Nanobody swaps against a FlgD/Vpr Ig-like domain-containing protein

Target sequence: MSGRGLRYYLGYPEPNPSRGKVMVEYSVPEDVKVRLGVYDVAGRRVRDLVSGRVKAGIHRLEWDRRDVRGRLLPSGVYFLRLEAGEFRKTRKLLLLGR

Starting nanobody, numbered sequentially along the chain: QVQLVESGGALVQPGGSLRLSCAASGFVNDDYFLRWYRQAPGKEREWVAGMFYEFGTTSYEDSVKGRFTISRDDARNTVYLQMNSLKPEDTAVYYCNVQDRDDYWGQGTQVTVSS

Structure prediction before any mutation:
């Protein structure tokens, strides 16, 4: 752990369950390449939220519940996965009907 | 290194049952998808069922829902596919697959449903 208390982590998506937009928070203790993706129950990646090098720190973003083509994802179970260097973490997300 | 070995494929009559096994080794954590695929002659390989291992969340292709069930035995590092009410259209080579950063595949096991 760095001397600033920063660490690798992926927060729980909020709200969860969600009827719409989802707030996502993660952190990295160093500049690193990350992939933050949304996966369906069959393991298919339906959206990349972050892909590339990010600076050390806490990162927050809002996901609009849309896939790469801009279509709203249907209700169901999804997985939010962060890959950052050797760190990997997944959170379960439930999208409700709109 | 992840290694997967399927077993349990056999010839069964329509309406019969069969349990496939996928013996898995080389995992360092449980943050992965374990999936069953099948490939019938002349067809593309298709997804049948899956489980996100850490949470135990399972999912099934519509044509097998209610007939197929994934389960696991962590002491033996083995995942099972219980197949009930088998139909001729279930005839295929069944593959165990693990999706981590990469895809890992077993060799396949033949299931034949025929009278």
């Amino acid at each position: 752990m760095s001397g600033r208390g920063l660490r690798y982590y992926l927060g729980y998506p909020e709200p969860n369950p969600s009827r719409g937009k989802v707030m996502v928070e993660y952190s990295v203790p160093e500049d690193v390449k990350v992939r933050l993706g949304v996966y369906d129950v069959a393991g298919r990646r339906v959206r990349d939220l972050v892909s590339g090098r990010v600076k050390a720190g806490i990162h927050r973003l809002e996901w609009d519940r849309r896939d790469v083509r801009g279509r709203l994802l249907p209700s169901g179970v999804y997985f939010l996965r962060l890959e950052a260097g050797e760190f990997r973490k997944t959170r379960k997300l439930l999208l409700l009907g709109r | 290194q992840v290694q997967l070995v399927e077993s349990g494929g056999a010839l069964v009559q329509p309406g019969g049952s069969l349990r496939l096994s996928c013996a898995a080794s080389g995992f360092v954590n449980d943050d992965y998808f374990l999936r069953w695929y099948r490939q019938a002659p002349g067809k593309e390989r298709e997804w049948v069922a899956g489980m996100f291992y850490e949470f135990g969340t399972t999912s099934y292709e519509d044509s097998v829902k209610g007939r197929f069930t994934i389960s696991r035995d962590d002491a033996r590092n083995t995942v099972y596919l219980q197949m009930n009410s088998l139909k001729p259209e279930d005839t295929a080579v069944y593959y165990c697959n693990v999706q981590d950063r990469d895809d890992y595949w077993g060799q396949g096991t033949q299931v034949t449903v025929s009278s």

All structures and binding outcomes here come from prediction, and none has been measured.

1. How does F55D+R101Y affect predicted affinity? Binder F55 (CDR2) rests on target F79, T90 and K92, while binder R101 (CDR3) hydrogen-bonds to the target's G85 backbone and lies against like-charged R88. Predicted affinity decreases. The variant has no reliable pose, though putting a charge on the F79 patch may be costly.

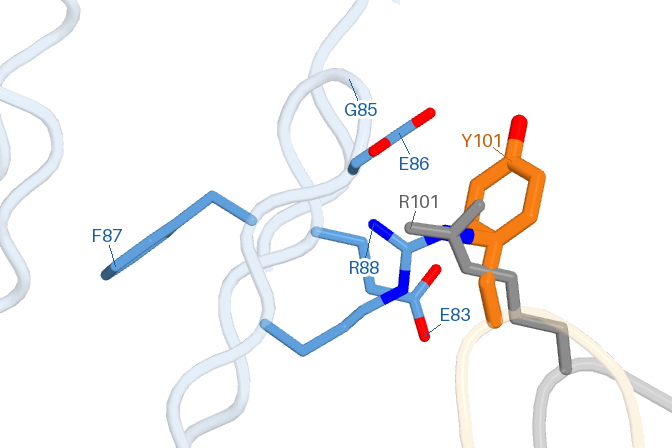
R101Y near target E83, G85, E86 and R88, with the old side chain gray, the new one orange and the target blue. Each close-up shows one of several predicted models, with close polar atoms joined by dashes; the text goes by what most predictions agree on, which may be fewer bonds.

2. Does N29M+F33I weaken or strengthen the modelled association? In the binder's CDR1, N29 hydrogen-bonds to target R88, and F33 lies against target Y39, G43 and F79. It is predicted to weaken it. No dependable placement emerges, and losing either the polar partner or the ring could be responsible.

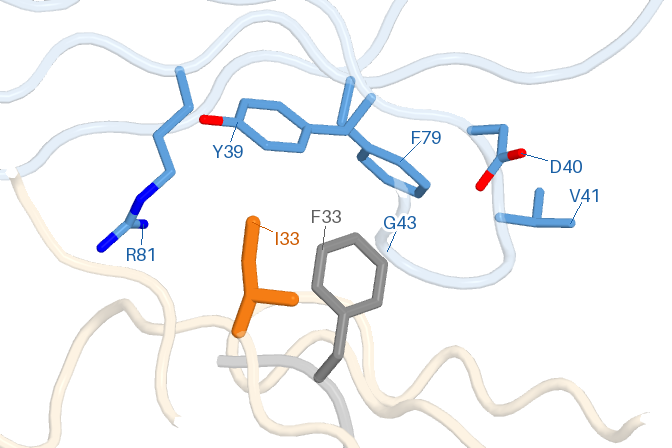
F33I beside target Y39, G43 and F79.

3. True or false: is E54D+D100E predicted to bind less tightly than the baseline? Binder E54 (CDR2) and D100 (CDR3) form salt bridges with target K89 and R88, respectively. True, by prediction. The pose is uncertain even though both charges are kept, so side-chain length may matter at one or both sites.

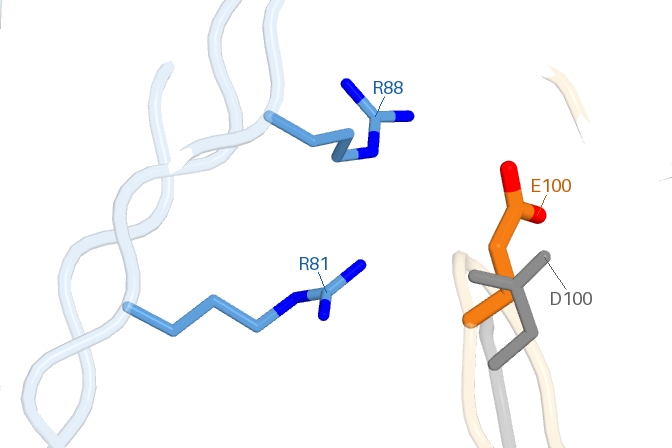
D100E with target R81 and R88.

4. Is F33W harmful or helpful? Binder F33 sits against target Y39, G43 and F79. Helpful, the prediction suggests, and it joins the baseline. Tryptophan keeps those contacts and also reaches target R81, probably because its broader ring covers more of the strand surface.

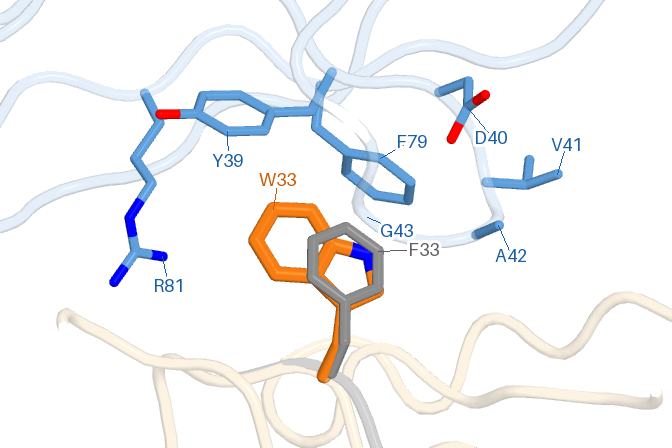
F33W among target Y39, G43, F79 and R81.

5. Assuming F55L is introduced, is binding predicted to drop? Binder F55 now spans target F79, T90, R91 and K92. Yes, it is predicted to drop. Leucine only grazes F79 and K92, suggesting that hydrophobicity alone cannot replace a wide, flat ring here.

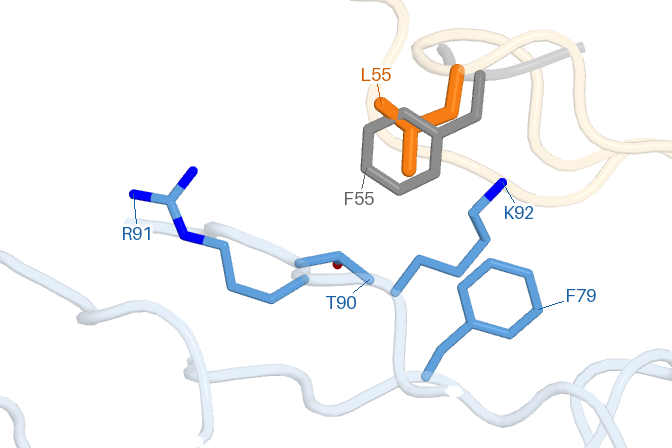
F55L by target F79, T90, R91 and K92.

6. Should I expect F52W+D100T to boost binding? Binder F52 (CDR2) touches target F79 and T90, and binder D100 lies against target R88 in a salt bridge. No, expect a steep decline. The complex is not placed reliably. Crowding at 52 is one possibility, but the swaps cannot be separated.

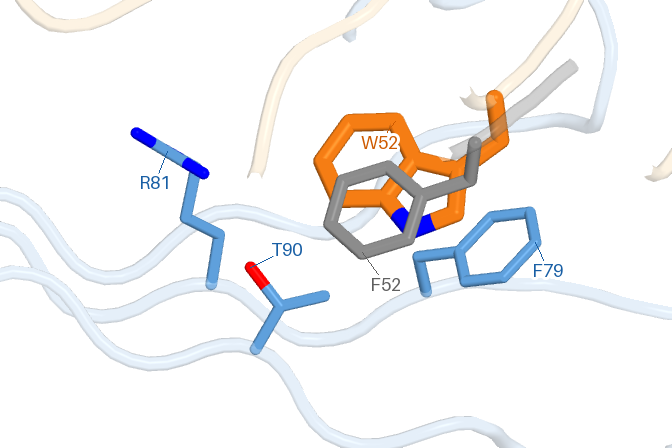
F52W near target F79, R81 and T90.

7. What does F52E+R101S do to computed affinity? Binder F52 leans on target F79 and T90, while binder R101 now bonds to the target's G85 backbone and pairs with E86. Predicted affinity decreases sharply, and no trustworthy pose remains. Glutamate plausibly suits F79 poorly, and serine may be too short to reach the G85 loop.

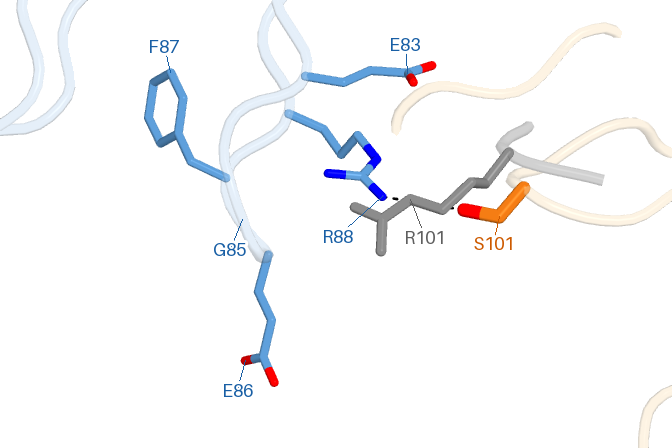
R101S beside target G85, E86 and R88.

8. Does Q99L loosen or tighten the modelled association? Binder Q99 (CDR3) hydrogen-bonds to the backbone of target G43. It is predicted to tighten it and is carried forward. Leucine lies against G43, whose lack of a side chain probably allows close nonpolar contact. Binder W33 and D100 gain hydrogen bonds involving backbone, to target V41 and R81 respectively, while binder N29 loses its bond to R88.

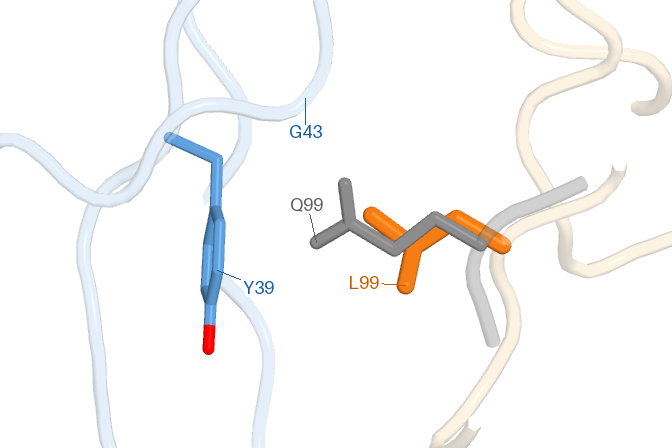
Q99L next to target Y39 and G43.

9. Is it true that F55E+S59V is predicted to bind less tightly than the baseline? Binder F55 covers target F79, T90 and K92, and binder S59 (CDR2) touches target V41 and hydrogen-bonds to its backbone. True, it is predicted to bind far less tightly. No firm pose is found. The ring at 55 and the hydroxyl at 59 vanish together, so either loss could matter.

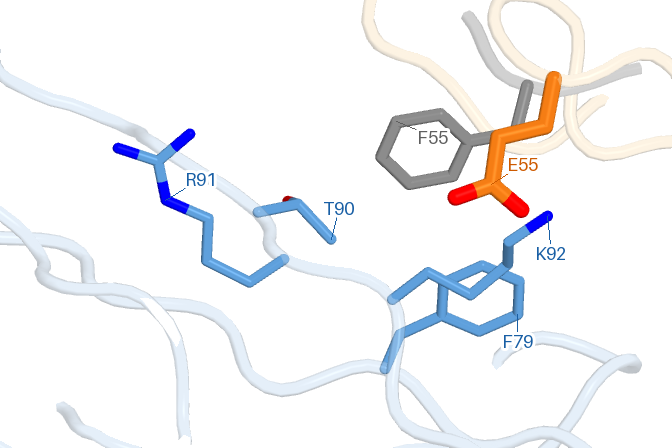
F55E, laid onto the earlier design's pose, with target F79, T90, R91 and K92.

10. Does D100Y harm or help? Binder D100 contacts target R88, forming a salt bridge, and its backbone bonds to target R81. It is predicted to harm. Tyrosine merely brushes R81, and binder R101 loses its bond to target G85. The bulky ring may unsettle this stretch of CDR3.

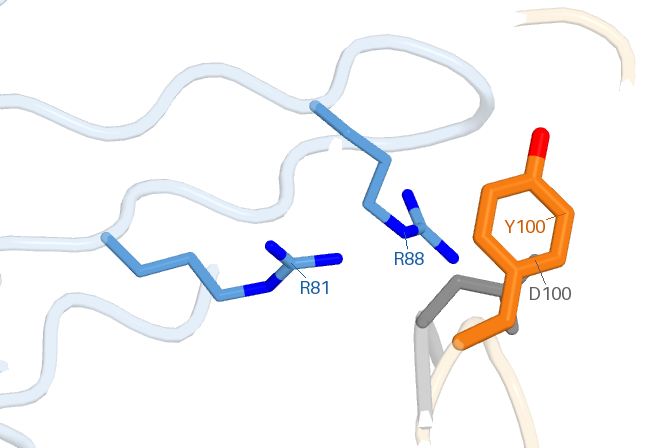
D100Y alongside target R81 and R88.

11. Suppose T57V+D100L is introduced: does predicted binding drop? Binder T57 (CDR2) rests on target F79, and binder D100 engages target R81 and R88 as before. No, it is predicted to rise, and both swaps enter the baseline. V57 stays on F79, plausibly a better nonpolar match. L100 gives up the salt bridge but keeps the R81 backbone bond and the packing on R88. Binder N29 and D31 now bond to R88, perhaps compensating. Neither swap can be credited alone.

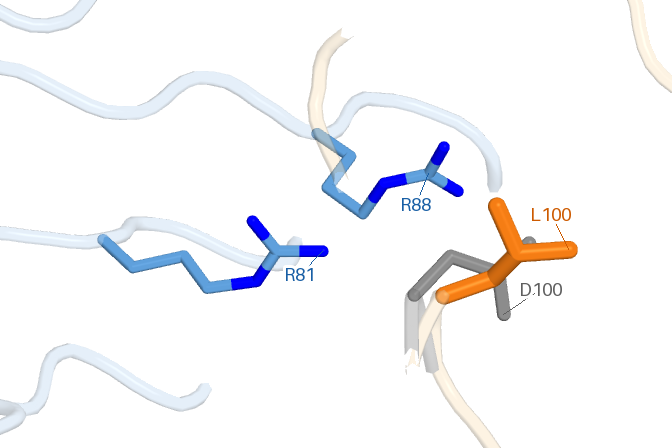
D100L with target R81 and R88.

12. Should I expect a boost from L99V? Binder L99 lies against target G43. No, expect a decline. Valine loses that contact and only skims target R81, so it is probably too short.

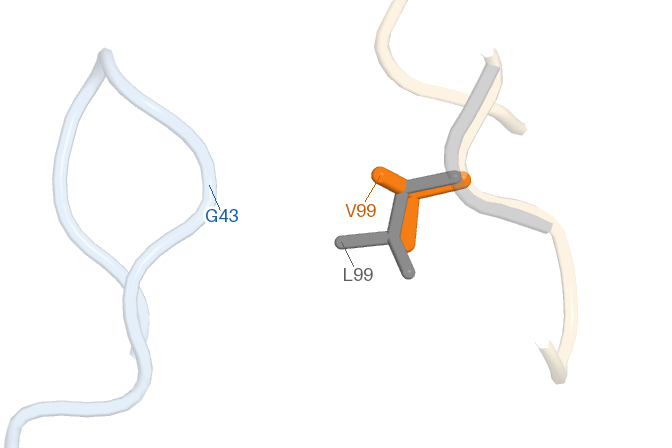
L99V near target G43.

13. How does computed affinity respond to E54D+S59Y? Binder E54 now only grazes target K89, while binder S59 touches target V41 and bonds to its backbone. Predicted affinity decreases greatly. The pose is unresolved. Tyrosine may not fit where serine does, but E54D also features in step 3 and could contribute.

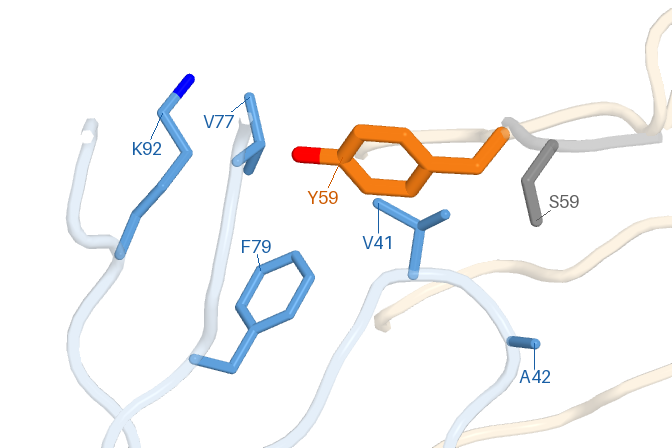
S59Y near target V41, A42, V77 and F79.

14. Does N29D+G56N weaken or strengthen the modelled association? Binder N29 hydrogen-bonds to target R88, and binder G56 (CDR2) has no lasting target contact. It is predicted to strengthen it, and both swaps are kept. D29 forms a salt bridge with R88. N56 still makes no regular contact, though neighbouring F55 gains contact with target T90 and R91. The charge pair is an appealing explanation, but a subtle change in CDR2 could also help.

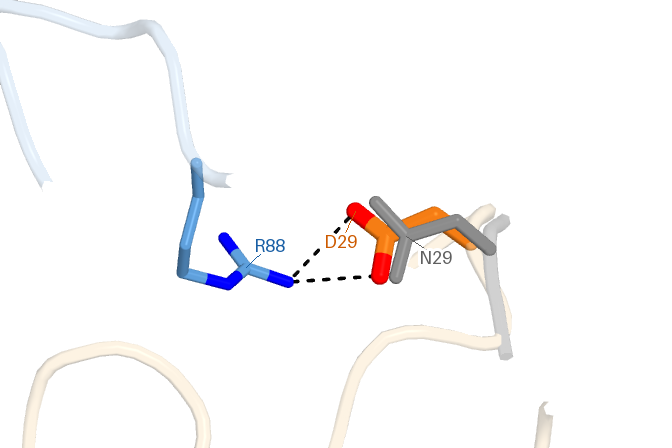
N29D with target R88.

15. True or false: is L99T expected to bind less tightly than the baseline? Binder L99 rests against target G43. True, and the predicted loss is large. Threonine has no stable target contact, and the salt bridges from binder D31 to target R88 and binder E54 to target K89 disappear. A short, polar side chain seems unable to hold this spot.

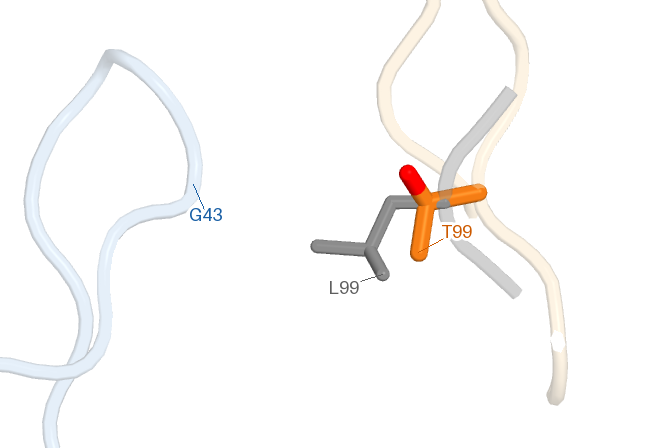
L99T beside target G43.

16. Is W33L harmful or helpful? Binder W33 covers target Y39, G43, F79 and R81 and hydrogen-bonds to the V41 backbone. Very harmful, according to the prediction. No credible pose survives. Leucine lacks both the broad face and the ring NH, which supports the idea that this site needs a large aromatic.

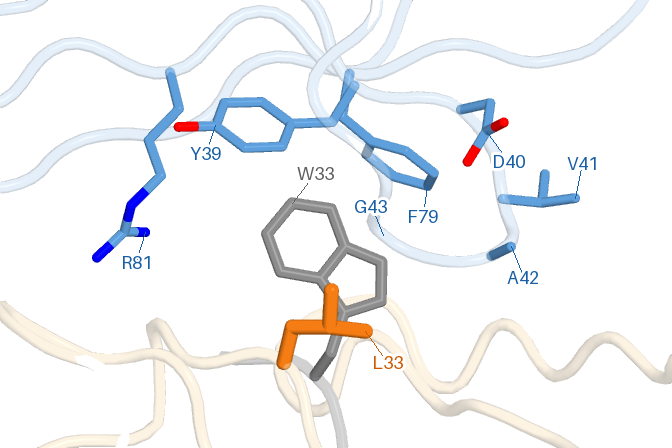
W33L among target Y39, V41, G43, F79 and R81.

17. If R101F is introduced, is binding expected to drop? Binder R101 lies on target E83 and bonds to the G85 backbone. No, it is predicted to stay about level, and the baseline keeps arginine. Phenylalanine touches target E83, E86 and R88, so wider packing may offset the lost hydrogen bond.

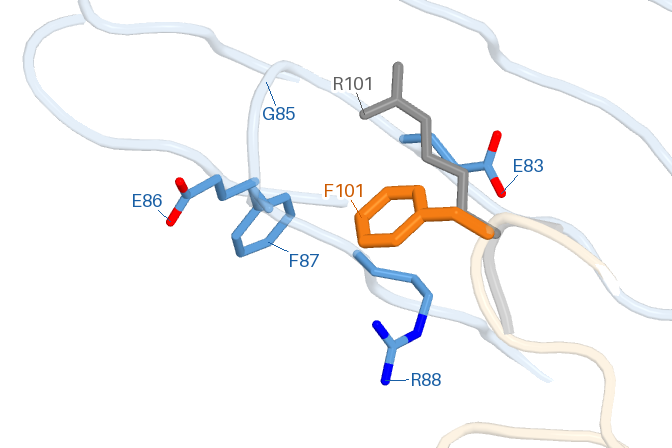
R101F near target E83, G85, E86 and R88.

18. Should I expect F55L+V57T to boost binding? Binder F55 spans target F79, T90, R91 and K92, and binder V57 sits on F79. No, expect a decline. L55 retains only K92, while T57 stays on F79 and bonds to K92. Binder D31 gains a bond to the target's T90 backbone, and binder R101 nears like-charged R88. Given step 5, the missing ring is a likely cause.

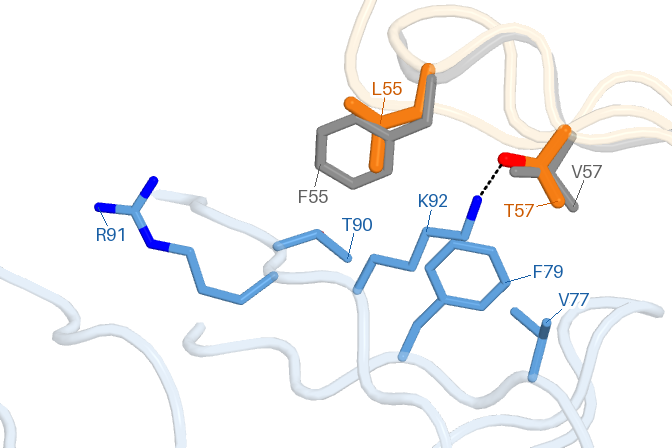
F55L+V57T with target F79, T90, R91 and K92.

The best design is the baseline from step 14, carrying N29D+F33W+G56N+T57V+Q99L+D100L. It is predicted to bind far better than the starting nanobody, with a confidently modelled interface.

Its sequence: QVQLVESGGALVQPGGSLRLSCAASGFVDDDYWLRWYRQAPGKEREWVAGMFYEFNVTSYEDSVKGRFTISRDDARNTVYLQMNSLKPEDTAVYYCNVLLRDDYWGQGTQVTVSS

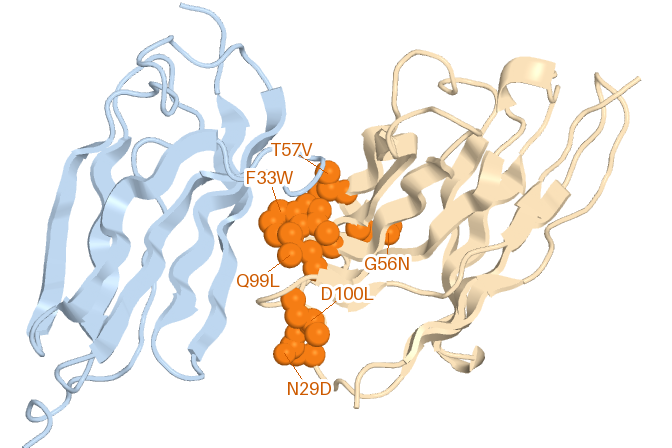
The final complex, with the target pale blue, the binder pale orange and side chains that differ from the start as orange spheres.

The predictions favor a binder that covers the target's Y39, G43 and F79 with nonpolar side chains: tryptophan at 33, phenylalanine at 55 and leucine at 99. Binder F52 and V57 also rest on F79, though neither is tested alone. Around this patch, the predictions favor acidic partners for the target's basic strand residues, with D29 facing R88, D31 facing R81 and R88, and E54 facing K89. The best design also keeps binder R35, W47 and S59 against the target's V41 and A42. Leucine is accepted at 100 alongside V57, and 101 takes arginine or phenylalanine about equally.

The predictions disfavor leucine at 33 or 55, short branched side chains at 99 and tyrosine at 100. Replacing F52 or S59, shortening E54 or making 55 acidic also fares badly, but only paired swaps support those cautions.